Engineer: The target is a bacterial four-helix bundle copper-binding protein: MTTNQFQSCIDACYACAATCDTCASACLKEDDVKMMANCIALDIDCAEICRLAAGFMARGSKLASAICQACADVCEACADECAKHEAQHCKDCAAMCRRCAQECRSMSGGGRGQGQSMQGQQAGIH

The starting nanobody is: EVQLVESGGGLVQAGGSLRLSCAASGFTVSTRVMDWYRQAPGKQRVVVASIYGEGIKAYSNSVKGRFTISRDNAKNTVYLQMNSLKPEDTAVYYCAAIDPRGKKMEPDYWGQGTQVTVSS

This is the structural model for those sequences.
Amino acid sequence: MTTNQFQSCIDACYACAATCDTCASACLKEDDVKMMANCIALDIDCAEICRLAAGFMARGSKLASAICQACADVCEACADECAKHEAQHCKDCAAMCRRCAQECRSMSGGGRGQGQSMQGQQAGIH
Amino acid sequence: EVQLVESGGGLVQAGGSLRLSCAASGFTVSTRVMDWYRQAPGKQRVVVASIYGEGIKAYSNSVKGRFTISRDNAKNTVYLQMNSLKPEDTAVYYCAAIDPRGKKMEPDYWGQGTQVTVSS
């Protein structure tokens, strides 16, 4: 029961981690890998913190909110960097990271007037 | 000019199935995040399914296991297969397109919607 109320955020975090790892790997195969260096670094950071956040939520940790705040910050930074690139794997990563950040902001109860659930883009909110 | 045109809605008995289509013109569906939203009477529009450029799929908990989003790139069309329908699924269903590089993850294009009504 308790894990079901967080399940949307858990699913988003695991999907984001997988997408970021895929993107990092794909970036390493680009012709100009040096141009992708910042994207790769943020993909790795984002994948790591997303897995950590999902684990905290899956276990029902009382500390999940604190980790989700950090996860949202990292996901936003990763999304901003990936959005600078034309490759489809970067575009998908940017979108996935942006959605994960929105879920994590909602989970932490600290959606700072960005209105993740109030700006017409809500998962499960009616 | 960008257009999204939904079709396939209708009246169906509980437990039944429907397949919705969203035909896109003016852009390639694989370059955007494509969402299905629904709006029940008196309720806010909410996302129920998403498909990303490389084919990653996501679902809301209310439809997971019953609904399947898919895409036919040759026809530039996105589908929503809805199985095991419940009266609670009654809504207008909208197709939407989101720029994956946008900062807000908000649709920049919407279809006009197709009505789905599930009778008990």

Analyst: All structures and outcomes here are computational predictions, not measurements.

Engineer: With the start as the reference and each chain numbered sequentially, what does Y52F in the binder's CDR2 do?

Analyst: Predicted binding is far weaker. Y52 rests against target A95 and M96 and hydrogen-bonds to target R99, whereas the variant cannot be placed reliably on the target. Phenylalanine keeps the ring but lacks the hydroxyl, so that bond may matter in this starting sequence.

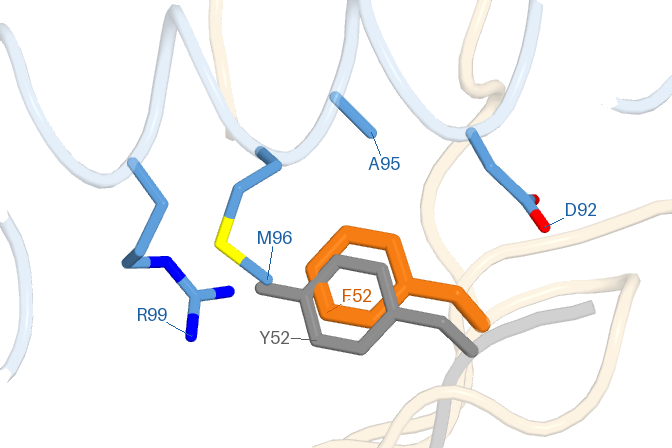
Y52F, with the old side chain in gray, the new one in orange, and target D92, A95, M96 and R99 in blue. Here and below, any dashes link polar atoms that lie close in one sampled model; a bond that most other predictions lack is treated as absent in the text.

Engineer: What about D35Q+S50Q+P100Y, with one change in each CDR?

Analyst: The modelled interface deteriorates sharply. In the reference, binder D35 forms a salt bridge with target R99, and binder S50 hydrogen-bonds to the same arginine. Binder P100 lies against target K91 and shares a backbone hydrogen bond with target A95. The variant has no dependable binding position. Lost charge, added bulk or a less constrained CDR3 could each contribute, but this trial cannot separate them.

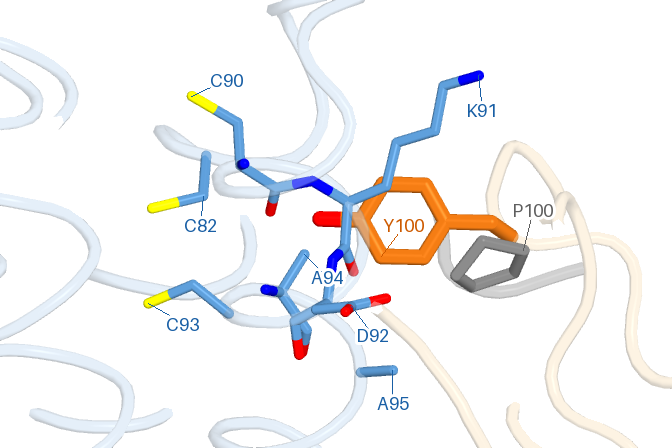
P100Y overlaid on the reference pose, with target residues including K91, D92, A94 and A95.

Engineer: How does S30L in CDR1 fare?

Analyst: It is expected to be a much weaker binder. S30 only grazes target Q88, and with leucine there the prediction settles on no clear arrangement. A small polar side chain becomes a larger hydrophobic one, but so faint a contact does not explain the size of the loss.

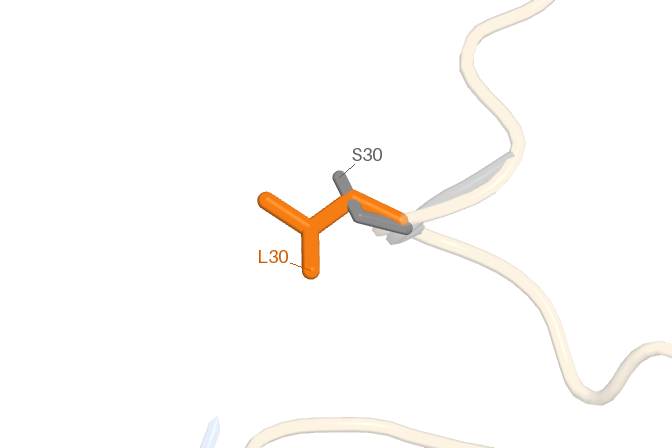
S30L overlaid on the reference pose, with no target residue near enough to draw.

Engineer: And G53A in CDR2?

Analyst: Predicted binding weakens greatly. The backbone of G53 hydrogen-bonds to target D92, while the alanine variant gives no trustworthy complex. The added methyl might disturb the loop as it sits in this reference, though that is only an inference.

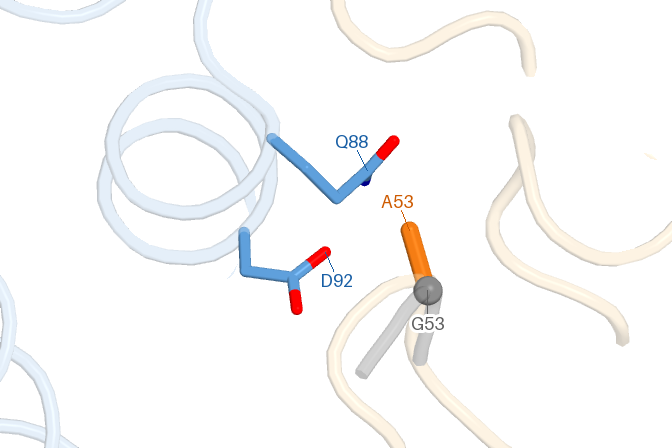
G53A superimposed on the reference pose, beside target Q88 and D92.

Engineer: What happens with T31H in CDR1?

Analyst: The modelled interface is far worse. T31 makes only glancing contact with target Q88, and the variant's placement is too uncertain to read. Histidine's ring may be harder to accommodate than a compact polar side chain, but the contacts do not establish that.

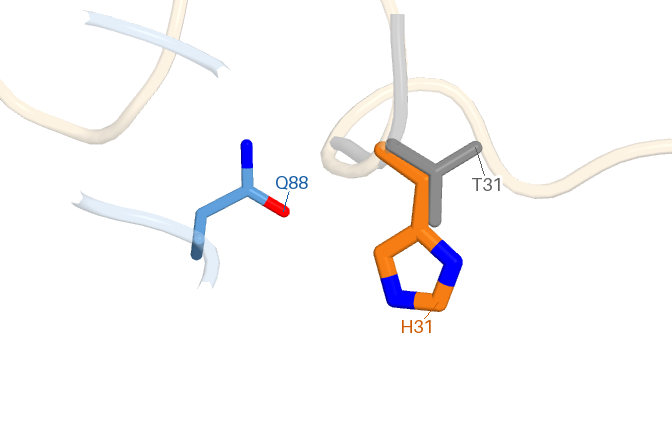
T31H overlaid on the reference pose, beside target Q88.

Engineer: What does G102D in CDR3 do?

Analyst: Predicted binding is stronger, and this variant becomes the reference. The binder shifts on the target, yet D102, like the glycine before it, only brushes target R98. A negative charge near that arginine could help, especially between the binder's own positive R101 and K103. Direct contacts at this position do not account for the gain.

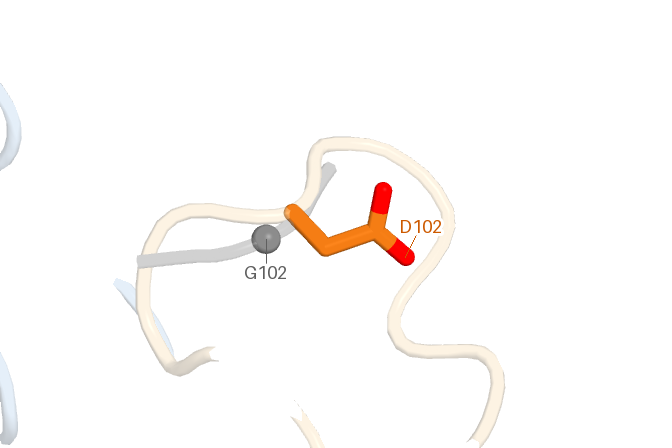
G102D, with no target residue close enough to be shown.

Engineer: With G102D carried forward, how does V33Y in CDR1 compare?

Analyst: It is expected to bind far more weakly. V33 sits just within reach of target A95 and R99, and the tyrosine variant finds no convincing fit. Other binder side chains already gather around those residues, so there may be too little room for a large ring.

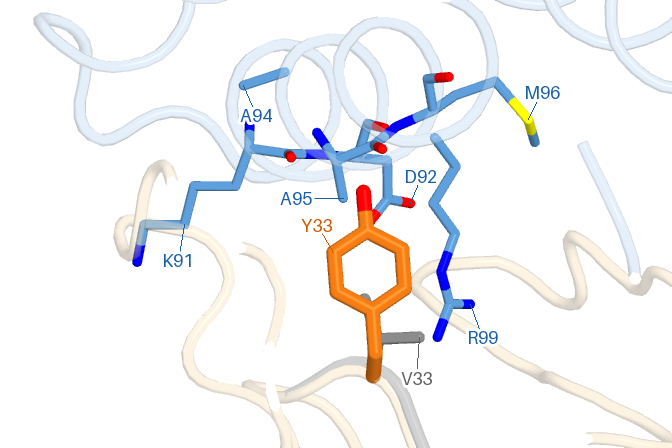
V33Y laid over the reference pose, with target residues including D92, A95, M96 and R99.

Engineer: What about T31N+R101Y+K103W, spanning CDR1 and CDR3?

Analyst: The modelled interface deteriorates severely. In the reference, binder R101 forms a salt bridge with target E86, hydrogen-bonds to the target backbone at A83 and H85, and lies against A83 and K91. Binder K103 rests on target R98. The aromatic replacements remove positive charges near target K91 and R98, but also give up the salt bridge and add rigid bulk. With no reliable structure for the variant, the loss cannot be assigned to any single change.

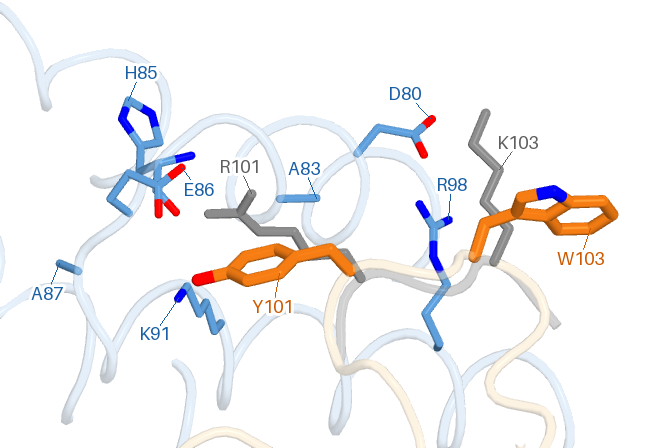
R101Y and K103W overlaid on the reference pose, with target residues including A83, H85, E86, K91 and R98.

Engineer: And Y52F+E54N+K104D, across CDR2 and CDR3?

Analyst: The modelled interface improves, so all three changes join G102D in the reference. The binder repositions, and F52 keeps the packing against target A95 and M96 while now leaning on R99 instead of hydrogen-bonding to it. Binder E54 lies against target Q88, H89 and D92, with hydrogen bonds to H89 and D92, but its negative charge is close to that of D92. Neutral N54 stays against D92 and hydrogen-bonds to target T19 instead. Binder K104's backbone hydrogen bond to target Q102 fades to a light touch with D104.

Elsewhere, binder I56 gains packing against target A15 and M96, while binder Y37 leaves target M118 and binder G53 loses its bond to target D92. Relief of charge repulsion is a plausible reason for the gain, but no change is isolated. Y52F is very damaging alone in the starting sequence, so its effect appears to depend on its surroundings.

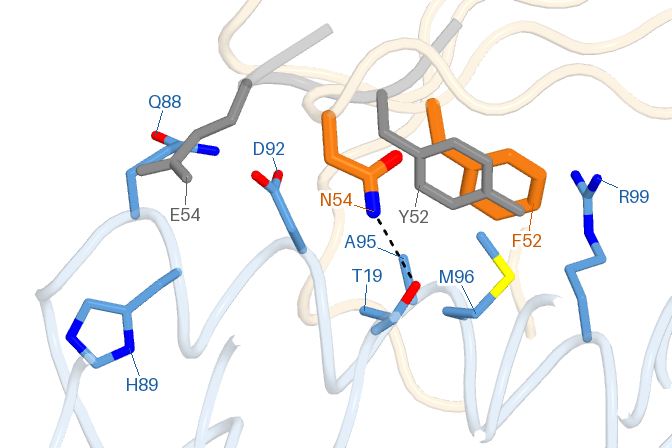
Y52F and E54N, with target T19, Q88, H89, D92, A95, M96 and R99.

Engineer: On that reference, what does G53S in CDR2 do?

Analyst: Predicted binding is about the same, so glycine stays. G53 now only skims target D92, whereas serine hydrogen-bonds to it. The binder also shifts, and its framework N61 gains hydrogen bonds to the target backbone at Q5 and S8, while its N54 loses the bond to target T19. These gains and losses may offset each other.

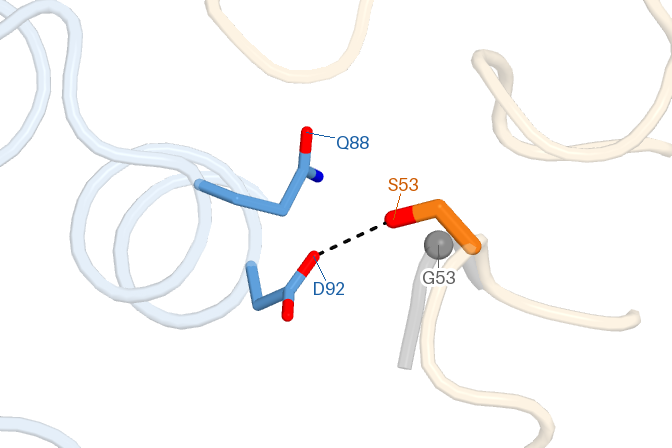
G53S, with target Q88 and D92.

Engineer: How does T31N in CDR1 do by itself?

Analyst: The modelled interface is essentially as good as before, and the reference stands. T31 sits against target Q88 in this reference, while asparagine hardly reaches it as the binder moves. That contact seems to contribute little. This also hints that the aromatic changes drive the loss in T31N+R101Y+K103W, although the reference differs between the trials.

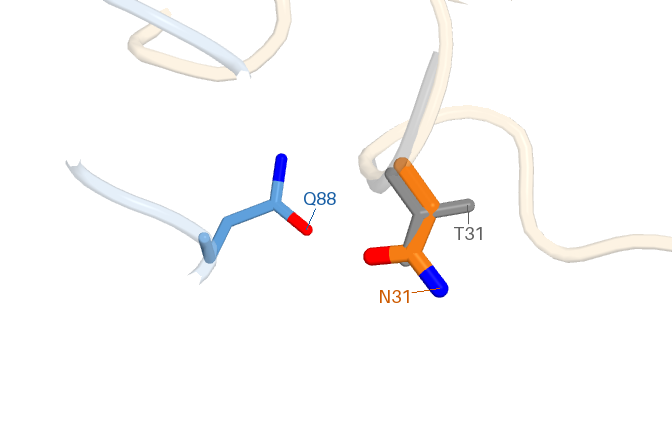
T31N, with target Q88.

Engineer: What about A58L in CDR2?

Analyst: It is expected to be a stronger binder, and it becomes the reference. A58 has no consistent contact with the target, while the longer leucine reaches target D11 and A12, presumably covering their nonpolar atoms. Binder N61 also gains hydrogen bonds to the target backbone at Q5 and S8. Those bonds appear with G53S too, without a net benefit, so the leucine's packing is the likelier explanation.

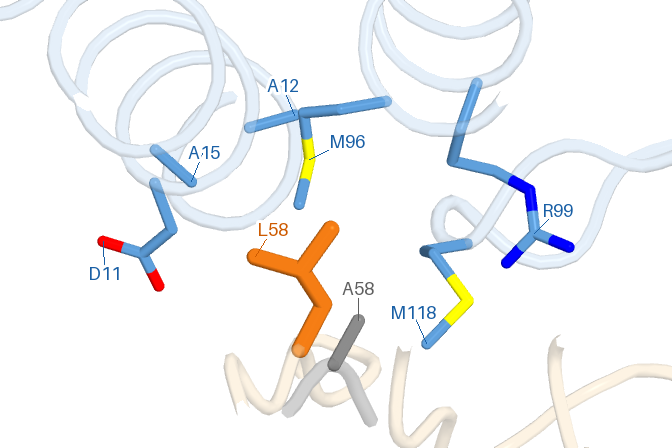
A58L, with target D11, A12, A15, M96, R99 and M118.

Engineer: With A58L in place, how does G53S compare?

Analyst: Predicted binding holds roughly steady, and the change is not kept. Glycine lightly touches target D92, and serine only brushes target Q88 and D92, this time without a hydrogen bond. Serine is tolerated in both of its trials, so the loss with G53A probably reflects that earlier setting or alanine itself, rather than a strict need for glycine.

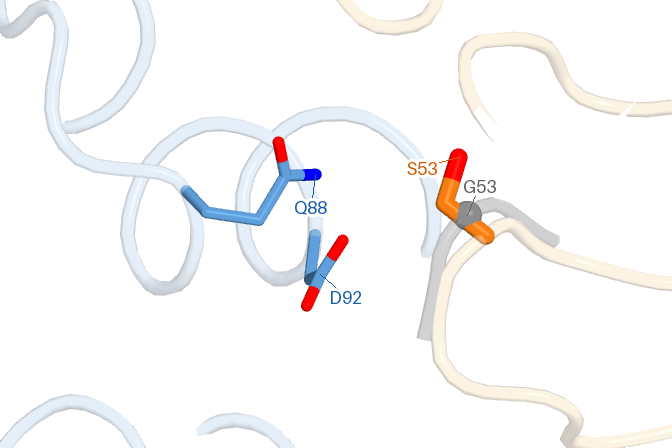
G53S, shown beside target Q88 and D92.

Engineer: What does K103R in CDR3 do?

Analyst: It is expected to bind about as well as the reference, which keeps its lysine. Both side chains lie against target R98. Arginine adds a salt bridge with target D80, but also brings its positive charge close to R98, so attraction and repulsion may cancel.

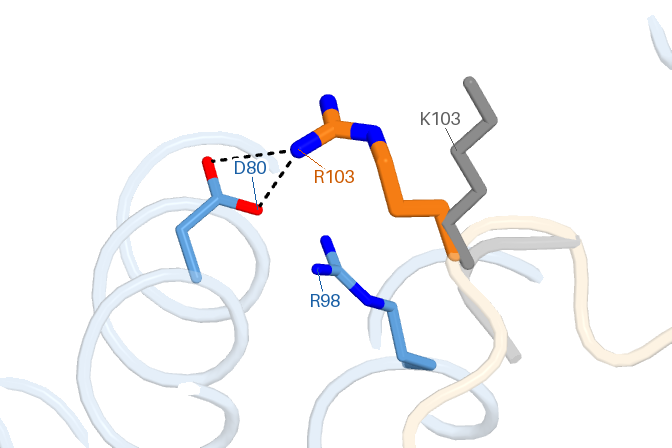
K103R, with target D80 and R98.

Engineer: And R101L, in the same loop?

Analyst: There is no appreciable difference in predicted binding, so R101 stays. Leucine preserves the packing against target A83 and K91. It gives up the salt bridge with target E86 and the hydrogen bond to the A83 backbone, but also removes a positive charge beside K91. Packing may be the main job here, with arginine's polar benefits roughly balanced by repulsion.

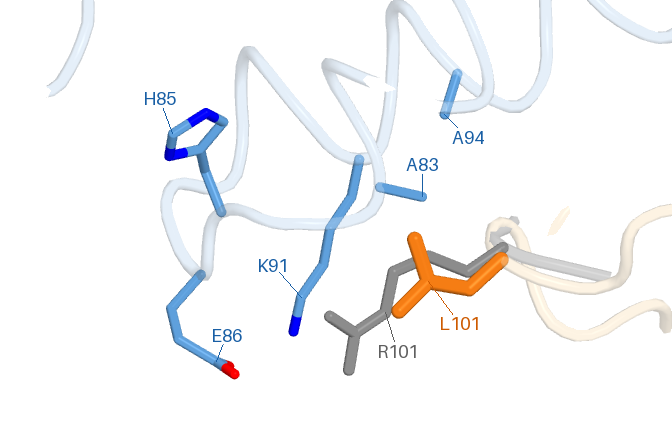
R101L, with target A83, H85, E86, K91 and A94.

Engineer: Which design ranks best overall?

Analyst: The one carrying Y52F+E54N+A58L+G102D+K104D. Its predicted binding is far stronger than the start's, and its interface is modelled with confidence.

Its sequence is: EVQLVESGGGLVQAGGSLRLSCAASGFTVSTRVMDWYRQAPGKQRVVVASIFGNGIKLYSNSVKGRFTISRDNAKNTVYLQMNSLKPEDTAVYYCAAIDPRDKDMEPDYWGQGTQVTVSS

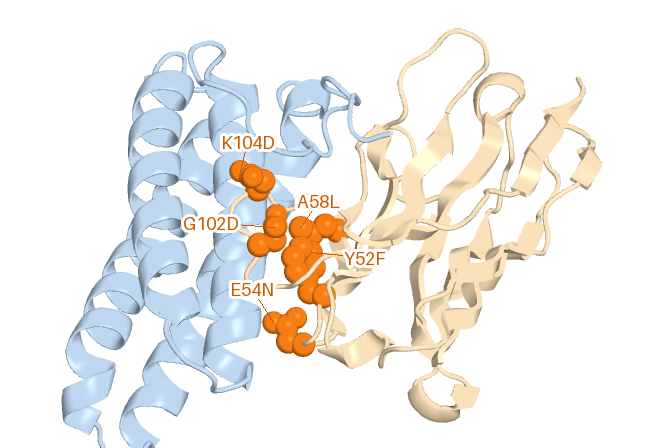
The whole final complex, with the target in pale blue, the binder in pale orange and the side chains that differ from the start as orange spheres.

Engineer: What does this target want from a binder?

Analyst: The predictions favor a binder that surrounds the helical patch at target A95, M96 and R99. Acidic D35 and small, polar S50 on the binder engage R99, while hydrophobic F52, I56 and M105 cover the patch. Binder P100 adds packing against target K91 and a backbone bond to A95. Leucine at binder position 58 extends the interface to target D11 and A12, near where framework N61 and K64 make polar contacts. Framework Q44, R45, V47 and W110 meet the target's C-terminal tail, though no trial tests them.

For charge, the predictions favor aspartate at binder position 102, near target R98. They also favor neutral N54 beside target D92, but the evidence comes only in combination with binder F52 and D104. Position 101 accepts arginine or leucine, and position 103 lysine or arginine, so an extra salt bridge need not help when it comes with a nearby like charge.

They disfavor the larger side chains tried at binder positions 30, 31 and 33, the combined replacement of D35, S50 and P100, and the combination that puts aromatics at 101 and 103. Y52F and G53A each fare badly alone in the starting sequence, so changes in that part of CDR2 are best judged together with their neighbors.